# Substitutions in a nanobody against a DinB-like domain-containing protein

The target was a DinB-like domain-containing protein from Bacteria candidate phyla.

Target sequence: MIASVADFIRYFESIRRRTWAVVDRVTPDLIDWAPRAGEFTCGEIVRHLAGAERFYVAKVIDDRWTSDLEPGPPLDHAATCELLTRVHKEEMAHLATLPDAELAASRRALEGGTVRGWRFLMAMVEHEVHHRSQLDAWLAEAGVEPPQLYGYRMEDVMSRVAREGAGSRA

Starting nanobody, numbered sequentially along the chain: QLQLVESGGGLVQAGGSMRLSCAASRNIAGLQMGWHRQAPGKQRELVAKIFADAPEYADSVKGRFTISRDNTKNTVYLQMNSLKVEDTAVYYCAATDFSEGPRYWGQGTQVTVSS

Predicted complex (target, then binder):
């Protein structure tokens, strides 16, 4: 249960920092690349995450379905990263206007019925983690060294040392 | 695996109307559905899309075309009114499950608008 918008925003900032650890590994030459035909490209995944913020925040604030999940037309690497940054700032500002009590307000579910609005904020987190993992998998298939998702793994120095030895090839 | 089959295309005079249908092989309730078109020598372009009850249209068709869905029939429709010669294209149905990533396409239906 989410009872504080400000606490959620601080939590989502930590989620988004880990997302950026993966996004920062996308090089300009990979922005339009996907490992298989028909899959989202790396850039489409990133733009989809930006659209997802618009989609879920609109649902929480206004109980509106939107079409923002579509990644939109291709953008170059710099424009894609700028989009993700700008949309995050805009949507966290929008979400900050919501009174905490409205987190418990009923919102229409996709297959019928209603759920509490805070469930859509949890869905946004789950969705971001899912697509962050997808992007990480794309980067691995492209031969890019994986990031440190949960900060420095200080409690697992041996795993870090082994990974640096294997991963430094890139 | 999702299959999409378009129908309803053909020849129509300018100013006329036509409705396209897209039958899906499985439940579409959680999917974004859309119509795209490709005129000869041009790139495929979005015409209309809909997620749940939220349609969106290309500027060139806004006010003339209506996308709708019937989830009980796994079918999406494109009602095209006030047709213009420049609407002549192959029209493709598209479906996206954003949790899975890939977009699915139908094989297309020809719409020809004669002057």
């Amino acid at each position: 249960m989410i009872a504080s918008v400000a606490d959620f925003i601080r939590y989502f900032e930590s989620i988004r920092r880990r997302t950026w650890a993966v996004v920062d590994r996308v090089t300009p030459d990979l922005i339009d690349w996907a490992p298989r035909a028909g899959e989202f490209t790396c850039g489409e995944i990133v733009r989809h995450l930006a659209g997802a913020e618009r989609f879920y925040v609109a649902k929480v604030i206004d109980d509106r379905w939107t079409s923002d999940l579509e990644p939109g037309p291709p953008l170059d690497h710099a424009a894609t990263c700028e989009l993700l940054t700008r949309v995050h700032k805009e949507e966290m500002a929008h979400l900050a206007t919501l009174p905490d009590a409205e987190l418990a307000a009923s919102r229409r579910a996709l297959e019928g019925g209603t759920v509490r609005g805070w469930r859509f904020l949890m869905a946004m987190v789950e969705h971001e983690v899912h697509h962050r993992s997808q992007l990480d998998a794309w980067l691995a298939e492209a031969g890019v060294e994986p990031p440190q998702l949960y900060g420095y793994r200080m409690e697992d120095v041996m795993s870090r040392v082994a990974r640096e030895g294997a991963g430094s090839r890139a | 695996q999702l299959q999409l089959v378009e129908s309803g295309g053909g020849l129509v005079q300018a100013g006329g109307s036509m409705r396209l249908s897209c039958a899906a092989s499985r439940n579409i309730a959680g999917l974004q559905m859309g119509w795209h078109r490709q005129a000869p020598g041009k790139q495929r372009e979005l015409v209309a899309k809909i997620f749940a009850d939220a349609p969106e249209y290309a500027d060139s068709v806004k006010g003339r075309f209506t996308i709708s869905r019937d989830n009980t029939k796994n079918t999406v429709y494109l009602q095209m009114n006030s047709l213009k010669v420049e609407d002549t294209a192959v029209y493709y149905c598209a479906a996206t499950d954003f949790s899975e990533g890939p977009r699915y396409w139908g094989q297309g239906t020809q719409v020809t608008v004669s002057s």

All structures and effects on binding were computational predictions rather than measurements.

## P102R

P102R, in CDR3, ranked far better than the starting design and became the running best. Proline had only grazed target G38 and E39, whereas arginine packed against both. Its neighbours also gained backbone hydrogen bonds: E100 to target Q134, and G101 and R103 to the backbones of target F40 and G38, respectively. Proline restricts backbone geometry, so its removal may have let the loop settle against the target.

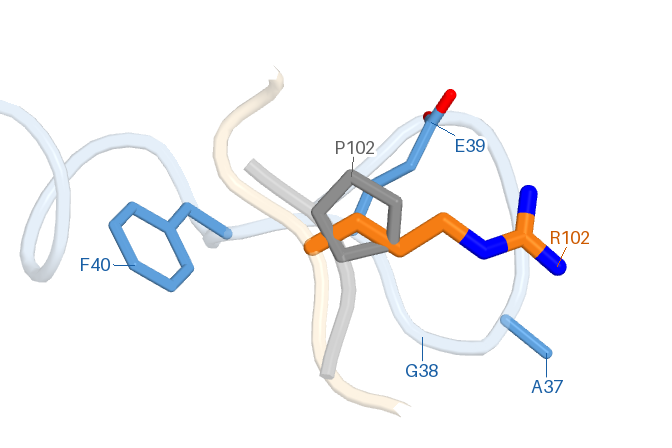
P102R with target A37, G38, E39 and F40, showing the old side chain in gray, the new in orange and target residues in blue. The close-ups each come from a single predicted structure, whose polar contacts are dashed; a bond that most other predictions lack is treated as absent in the text.

## A52K, G101N and R102H

Combining A52K in CDR2 with G101N and R102H in CDR3 ranked far worse than the running best. K52 kept the contact with target W65 and hydrogen-bonded to the L110 backbone, N101 added hydrogen bonds to target H48, H131 and Q134, and H102 lost target E39. The added contacts did not explain the decline, and no single substitution could be blamed.

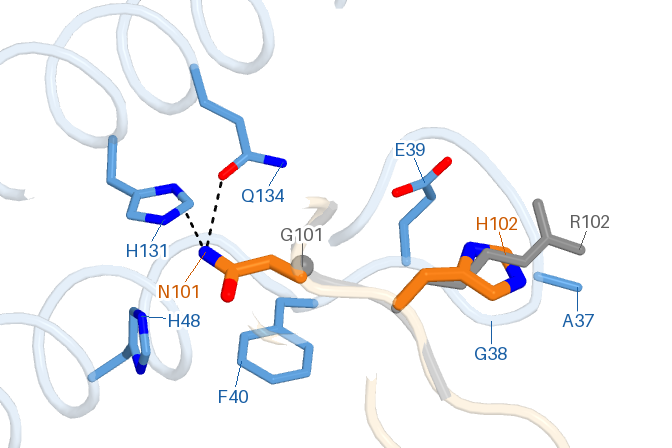
G101N and R102H with target A37 to F40, H48, H131 and Q134.

## D53S, F98Y and R103M

A variant carrying D53S in CDR2 and F98Y and R103M in CDR3 also ranked far worse. Y98 retained the packing of phenylalanine, but S53 lost the salt bridge to target R108, and M103 lost those to target E44 and E70. Removing these charge pairs was a plausible cause, although the substitutions were not tested separately.

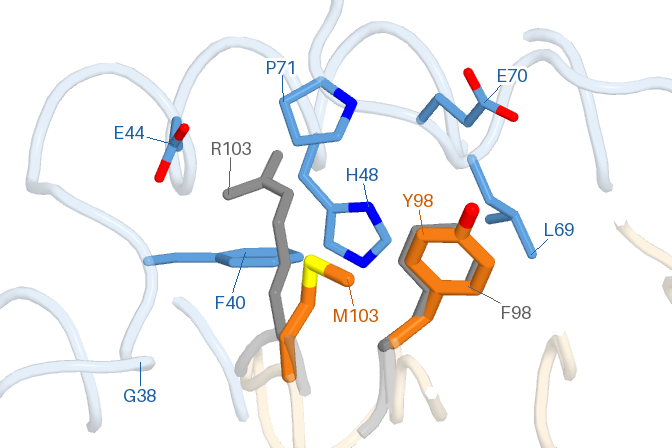
F98Y and R103M with target G38, F40, E44, H48, L69 and E70.

## G101M

On its own, G101M ranked worse. Methionine preserved the backbone hydrogen bond to target F40 and added packing against F40, I45, H48, H131 and Q134. Fitting a side chain into this partly polar site may have cost more than the packing returned.

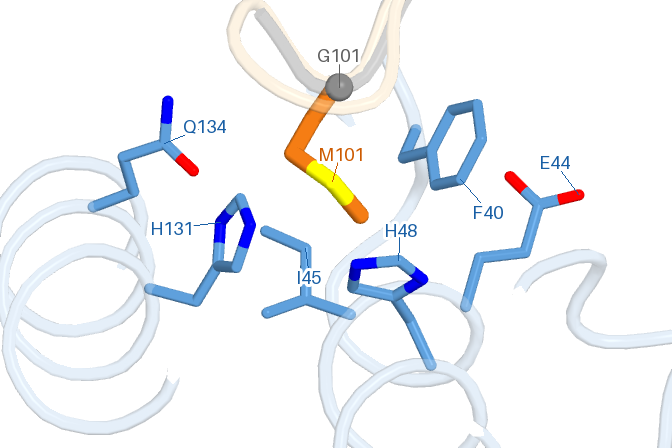
G101M among target F40, E44, I45, H48, H131 and Q134.

## R102K

R102K left the ranking about the same, and arginine was retained. Lysine only brushed target A37 to F40, suggesting that the closer packing of arginine against G38 and E39 contributed little.

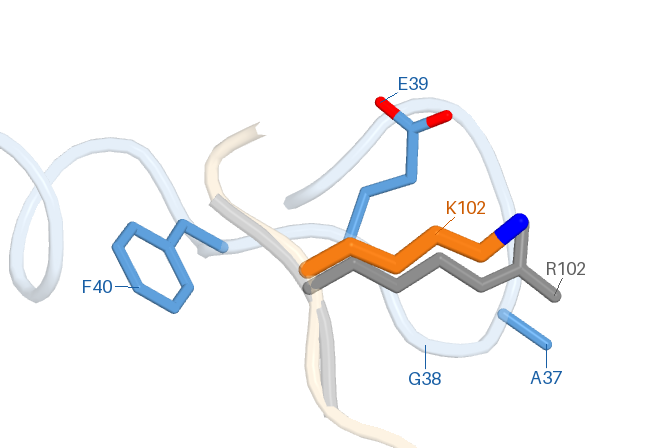
R102K beside target A37 to F40.

## A54I, G101W and R102W

Together, A54I in CDR2 and G101W and R102W in CDR3 ranked far worse. A54 had rested against target W65 and T66, and binder residues 101 and 102 against target G38 to F40. The variant could not be placed reliably, so its contacts were unknown, though crowding by the larger side chains was possible.

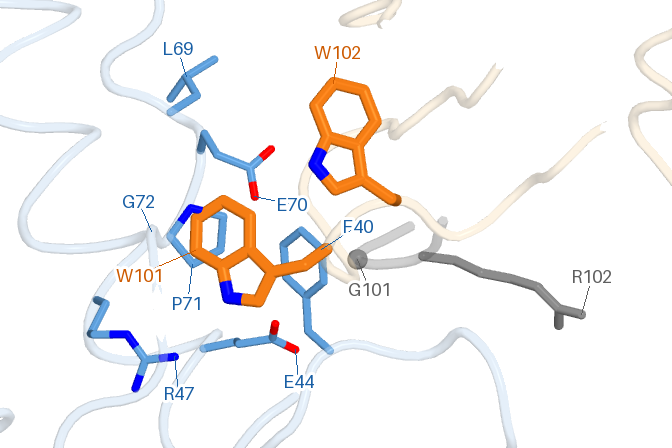
G101W and R102W overlaid on the earlier design's pose, with target F40, E44, R47 and L69 to G72.

## G101Y

The single substitution G101Y ranked far worse. Glycine had paired with the backbone of target F40, but with tyrosine no dependable binding mode was predicted. Alongside G101M, this suggested that the position needed the small size or backbone freedom of glycine.

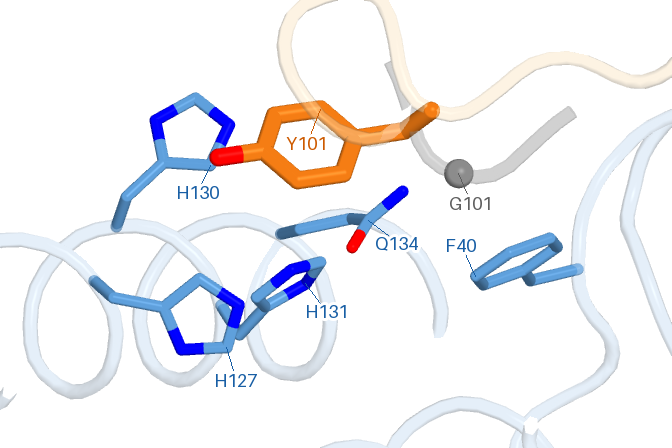
G101Y with target F40, H127, H130, H131 and Q134.

## R102S

R102S ranked about level with the running best and was not adopted. Serine made only marginal contact with target G38 to F40. Elsewhere, binder F98 gained a backbone hydrogen bond to target H48, and binder E56 lost its packing against target S67. Because both serine and lysine could replace arginine, the benefit of P102R probably came mostly from removing proline.

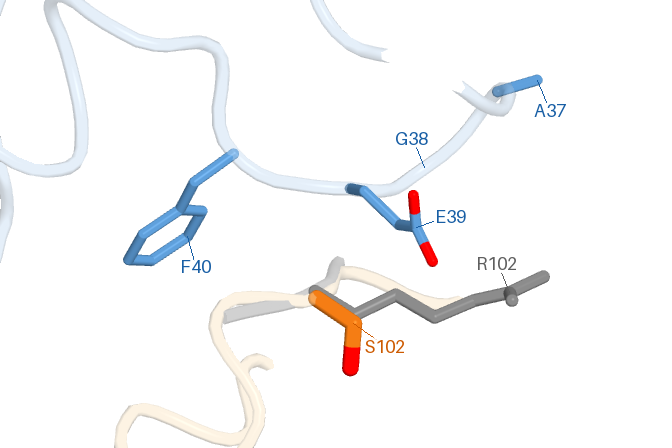
R102S beside target A37 to F40.

## F98T

F98T, in CDR3, ranked better and joined P102R in the running best. Threonine gave up packing against target F40 and E70, kept contacts with H48, L69 and H131, and added a hydrogen bond from its backbone to H48. Binder Q32 switched its hydrogen bond from target E70 to S67 and packed against both. This rearrangement may have helped, since the H48 bond had also appeared with R102S without a gain.

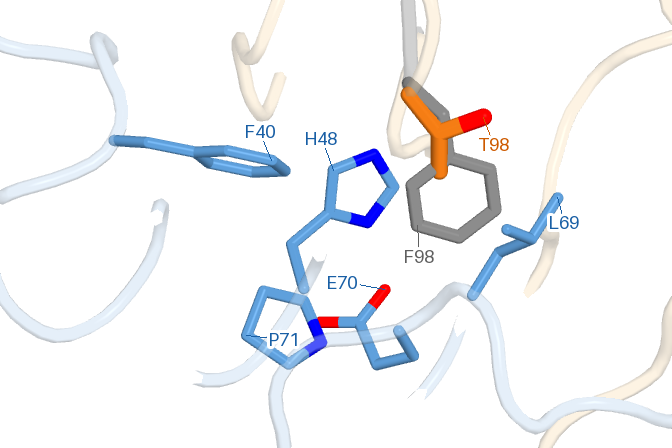
F98T with target F40, H48, L69, E70 and P71.

## G30S

The ranking was essentially unchanged by G30S in CDR1, and glycine stayed. Both residues only skimmed target L110, so the added hydroxyl appeared to have little to engage.

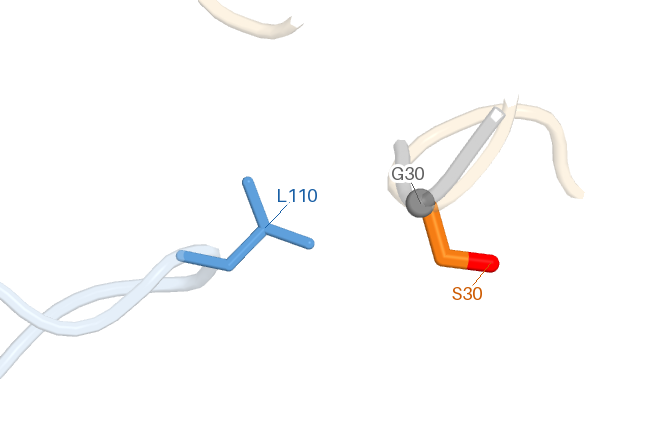
G30S near target L110.

## A29V, Q32G and T98F

A29V and Q32G in CDR1, combined with the reversion T98F, ranked better, and all three were carried forward. Valine kept the contact with target E111 and reached the hydrophobic L110, while G32 gave up the glutamine's hold on target S67 and E70. F98 regained packing against target E70 but lost the hydrogen bond to H48, and binder F51 gained contact with target L69. Removing glutamine may have made phenylalanine easier to accommodate, but the individual contributions were unresolved.

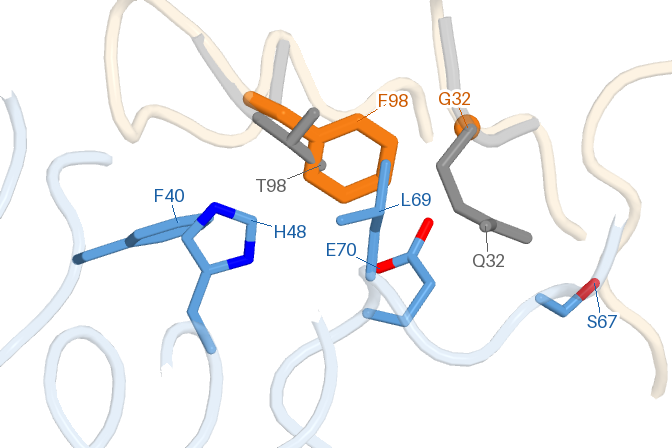
T98F and Q32G with target F40, H48, S67, L69 and E70.

## G32N, G101H and R102S

Against the new running best, G32N with G101H and R102S ranked far worse. N32 packed against target E70, and S102 lost the arginine's contacts with target A37 to E39. H101 hydrogen-bonded to target H130 and Q134 but no longer paired with the F40 backbone, while binder F98 and S99 lost their backbone bonds to target H131 and H130. The earlier single substitutions pointed to G101H as the likeliest cause, although it was not isolated.

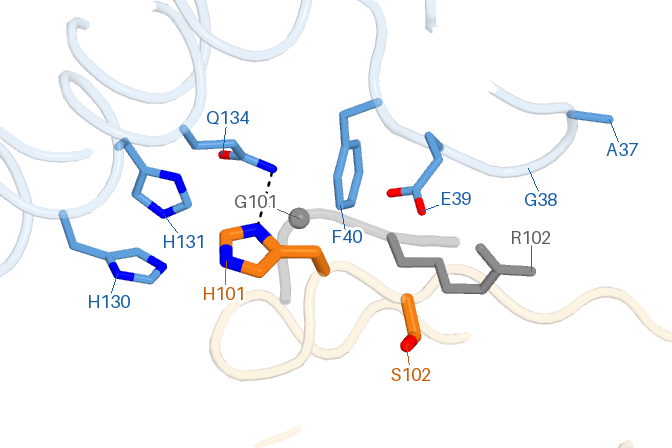
G101H and R102S with target A37 to F40, H130, H131 and Q134.

## S99F

S99F, in CDR3, ranked about the same and was not kept. The backbone hydrogen bond to target H130 persisted and the ring added packing there, while binder F51 lost its backbone bond to target S67. Position 99 seemed to contribute mainly through its backbone.

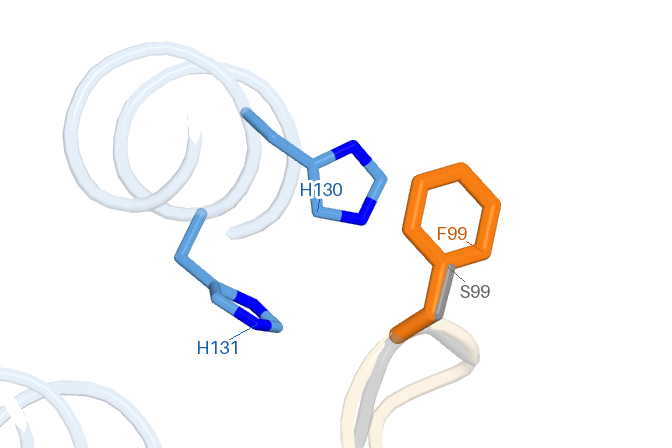
S99F with target H130 and H131.

## E100A

E100A, also in CDR3, made no appreciable difference to the ranking, and glutamate remained. Alanine formed the same backbone hydrogen bond to target Q134, suggesting that the acidic side chain was dispensable.

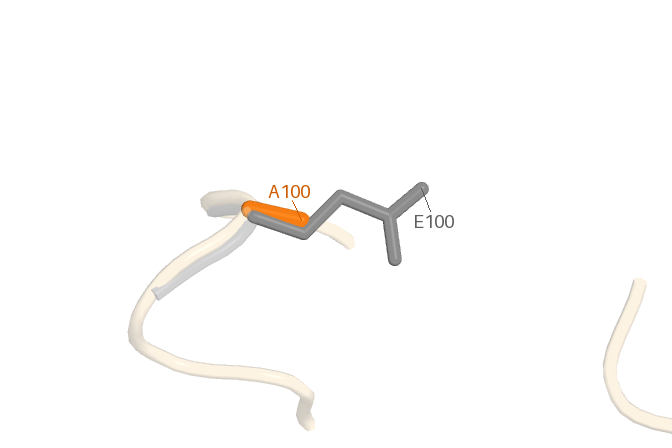
E100A, with no target residue close enough to be drawn.

## P55T

With P55T in CDR2, the variant ranked on a par with the running best, which stood unchanged. Neither residue made steady contact with the target. Binder E56 gained a hydrogen bond to target S67 while binder F51 and A54 lost theirs, changes that may have offset each other.

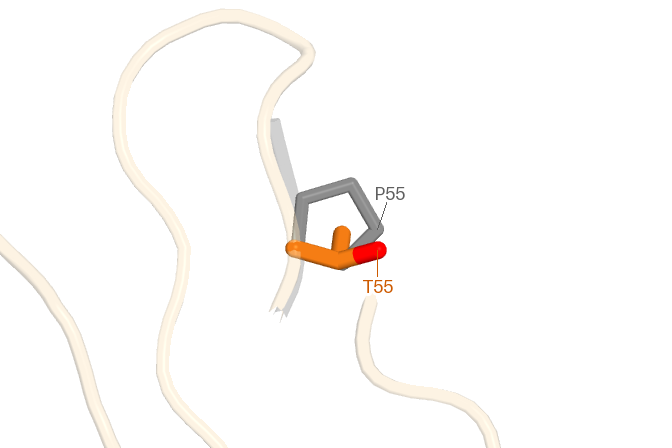
P55T, with no target residue near enough to be shown.

## D53I, T96I and R103K

D53I in CDR2, together with T96I and R103K in CDR3, ranked worse and was set aside. I53 exchanged the salt bridge to target R108 for packing against W65. I96 still lay against target F40 and E70 but, lacking a hydroxyl, lost the hydrogen bond to E70. K103 preserved the bonds to target G38 and E44. The lost polar contacts may have outweighed a new salt bridge from binder K49 to target E70, though no substitution was tested alone.

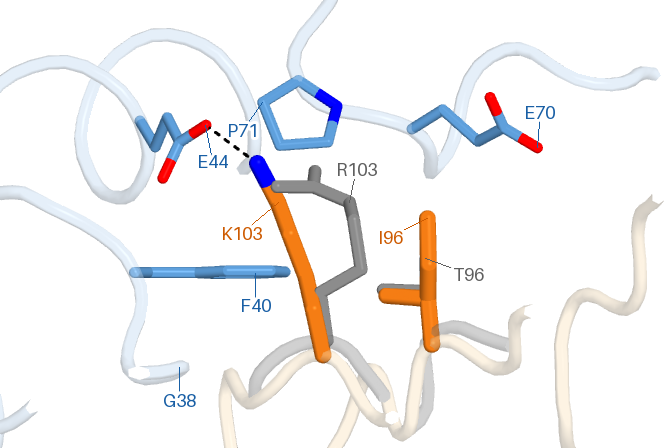
R103K and T96I with target G38, F40, E44, E70 and P71.

## Final design: A29V, Q32G and P102R

The best design overall carried A29V, Q32G and P102R. It ranked far better than the start, and its interface was predicted with confidence.

Final sequence: QLQLVESGGGLVQAGGSMRLSCAASRNIVGLGMGWHRQAPGKQRELVAKIFADAPEYADSVKGRFTISRDNTKNTVYLQMNSLKVEDTAVYYCAATDFSEGRRYWGQGTQVTVSS

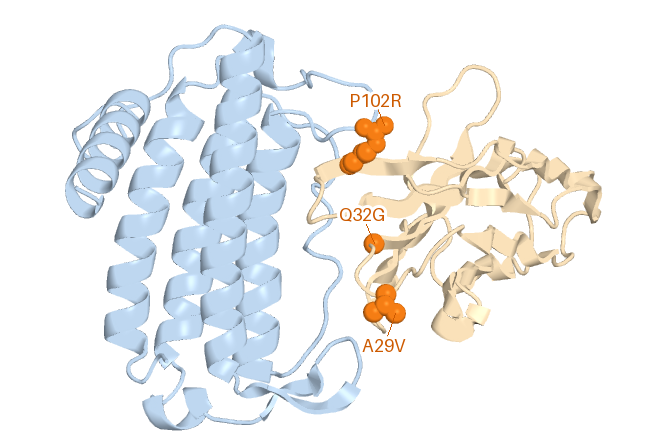
The final complex, with the target in pale blue, the binder in pale orange and side chains differing from the start as orange spheres.

The predictions favored a CDR3 whose backbone, across residues 98 to 103, hydrogen-bonded to target G38, F40, H130, H131 and Q134. This went with glycine at 101 and with arginine, lysine or serine at 102. Positions 99 and 100 tolerated the substitutions tried. At 98, threonine was preferred alongside Q32, but phenylalanine with V29 and G32 ranked highest.

Around this loop, the favored design placed nonpolar V29, F51, A52 and A54 against the target patch formed by F55, W65, L69 and L110. It also offered an acid at 53 for target R108, a hydroxyl at 96 near target E70 and a base at 103 for target E44, although these were tested only in combinations. The predictions disfavored proline at 102, every side chain tried at 101, and combinations that removed those polar pairings, even where new contacts formed.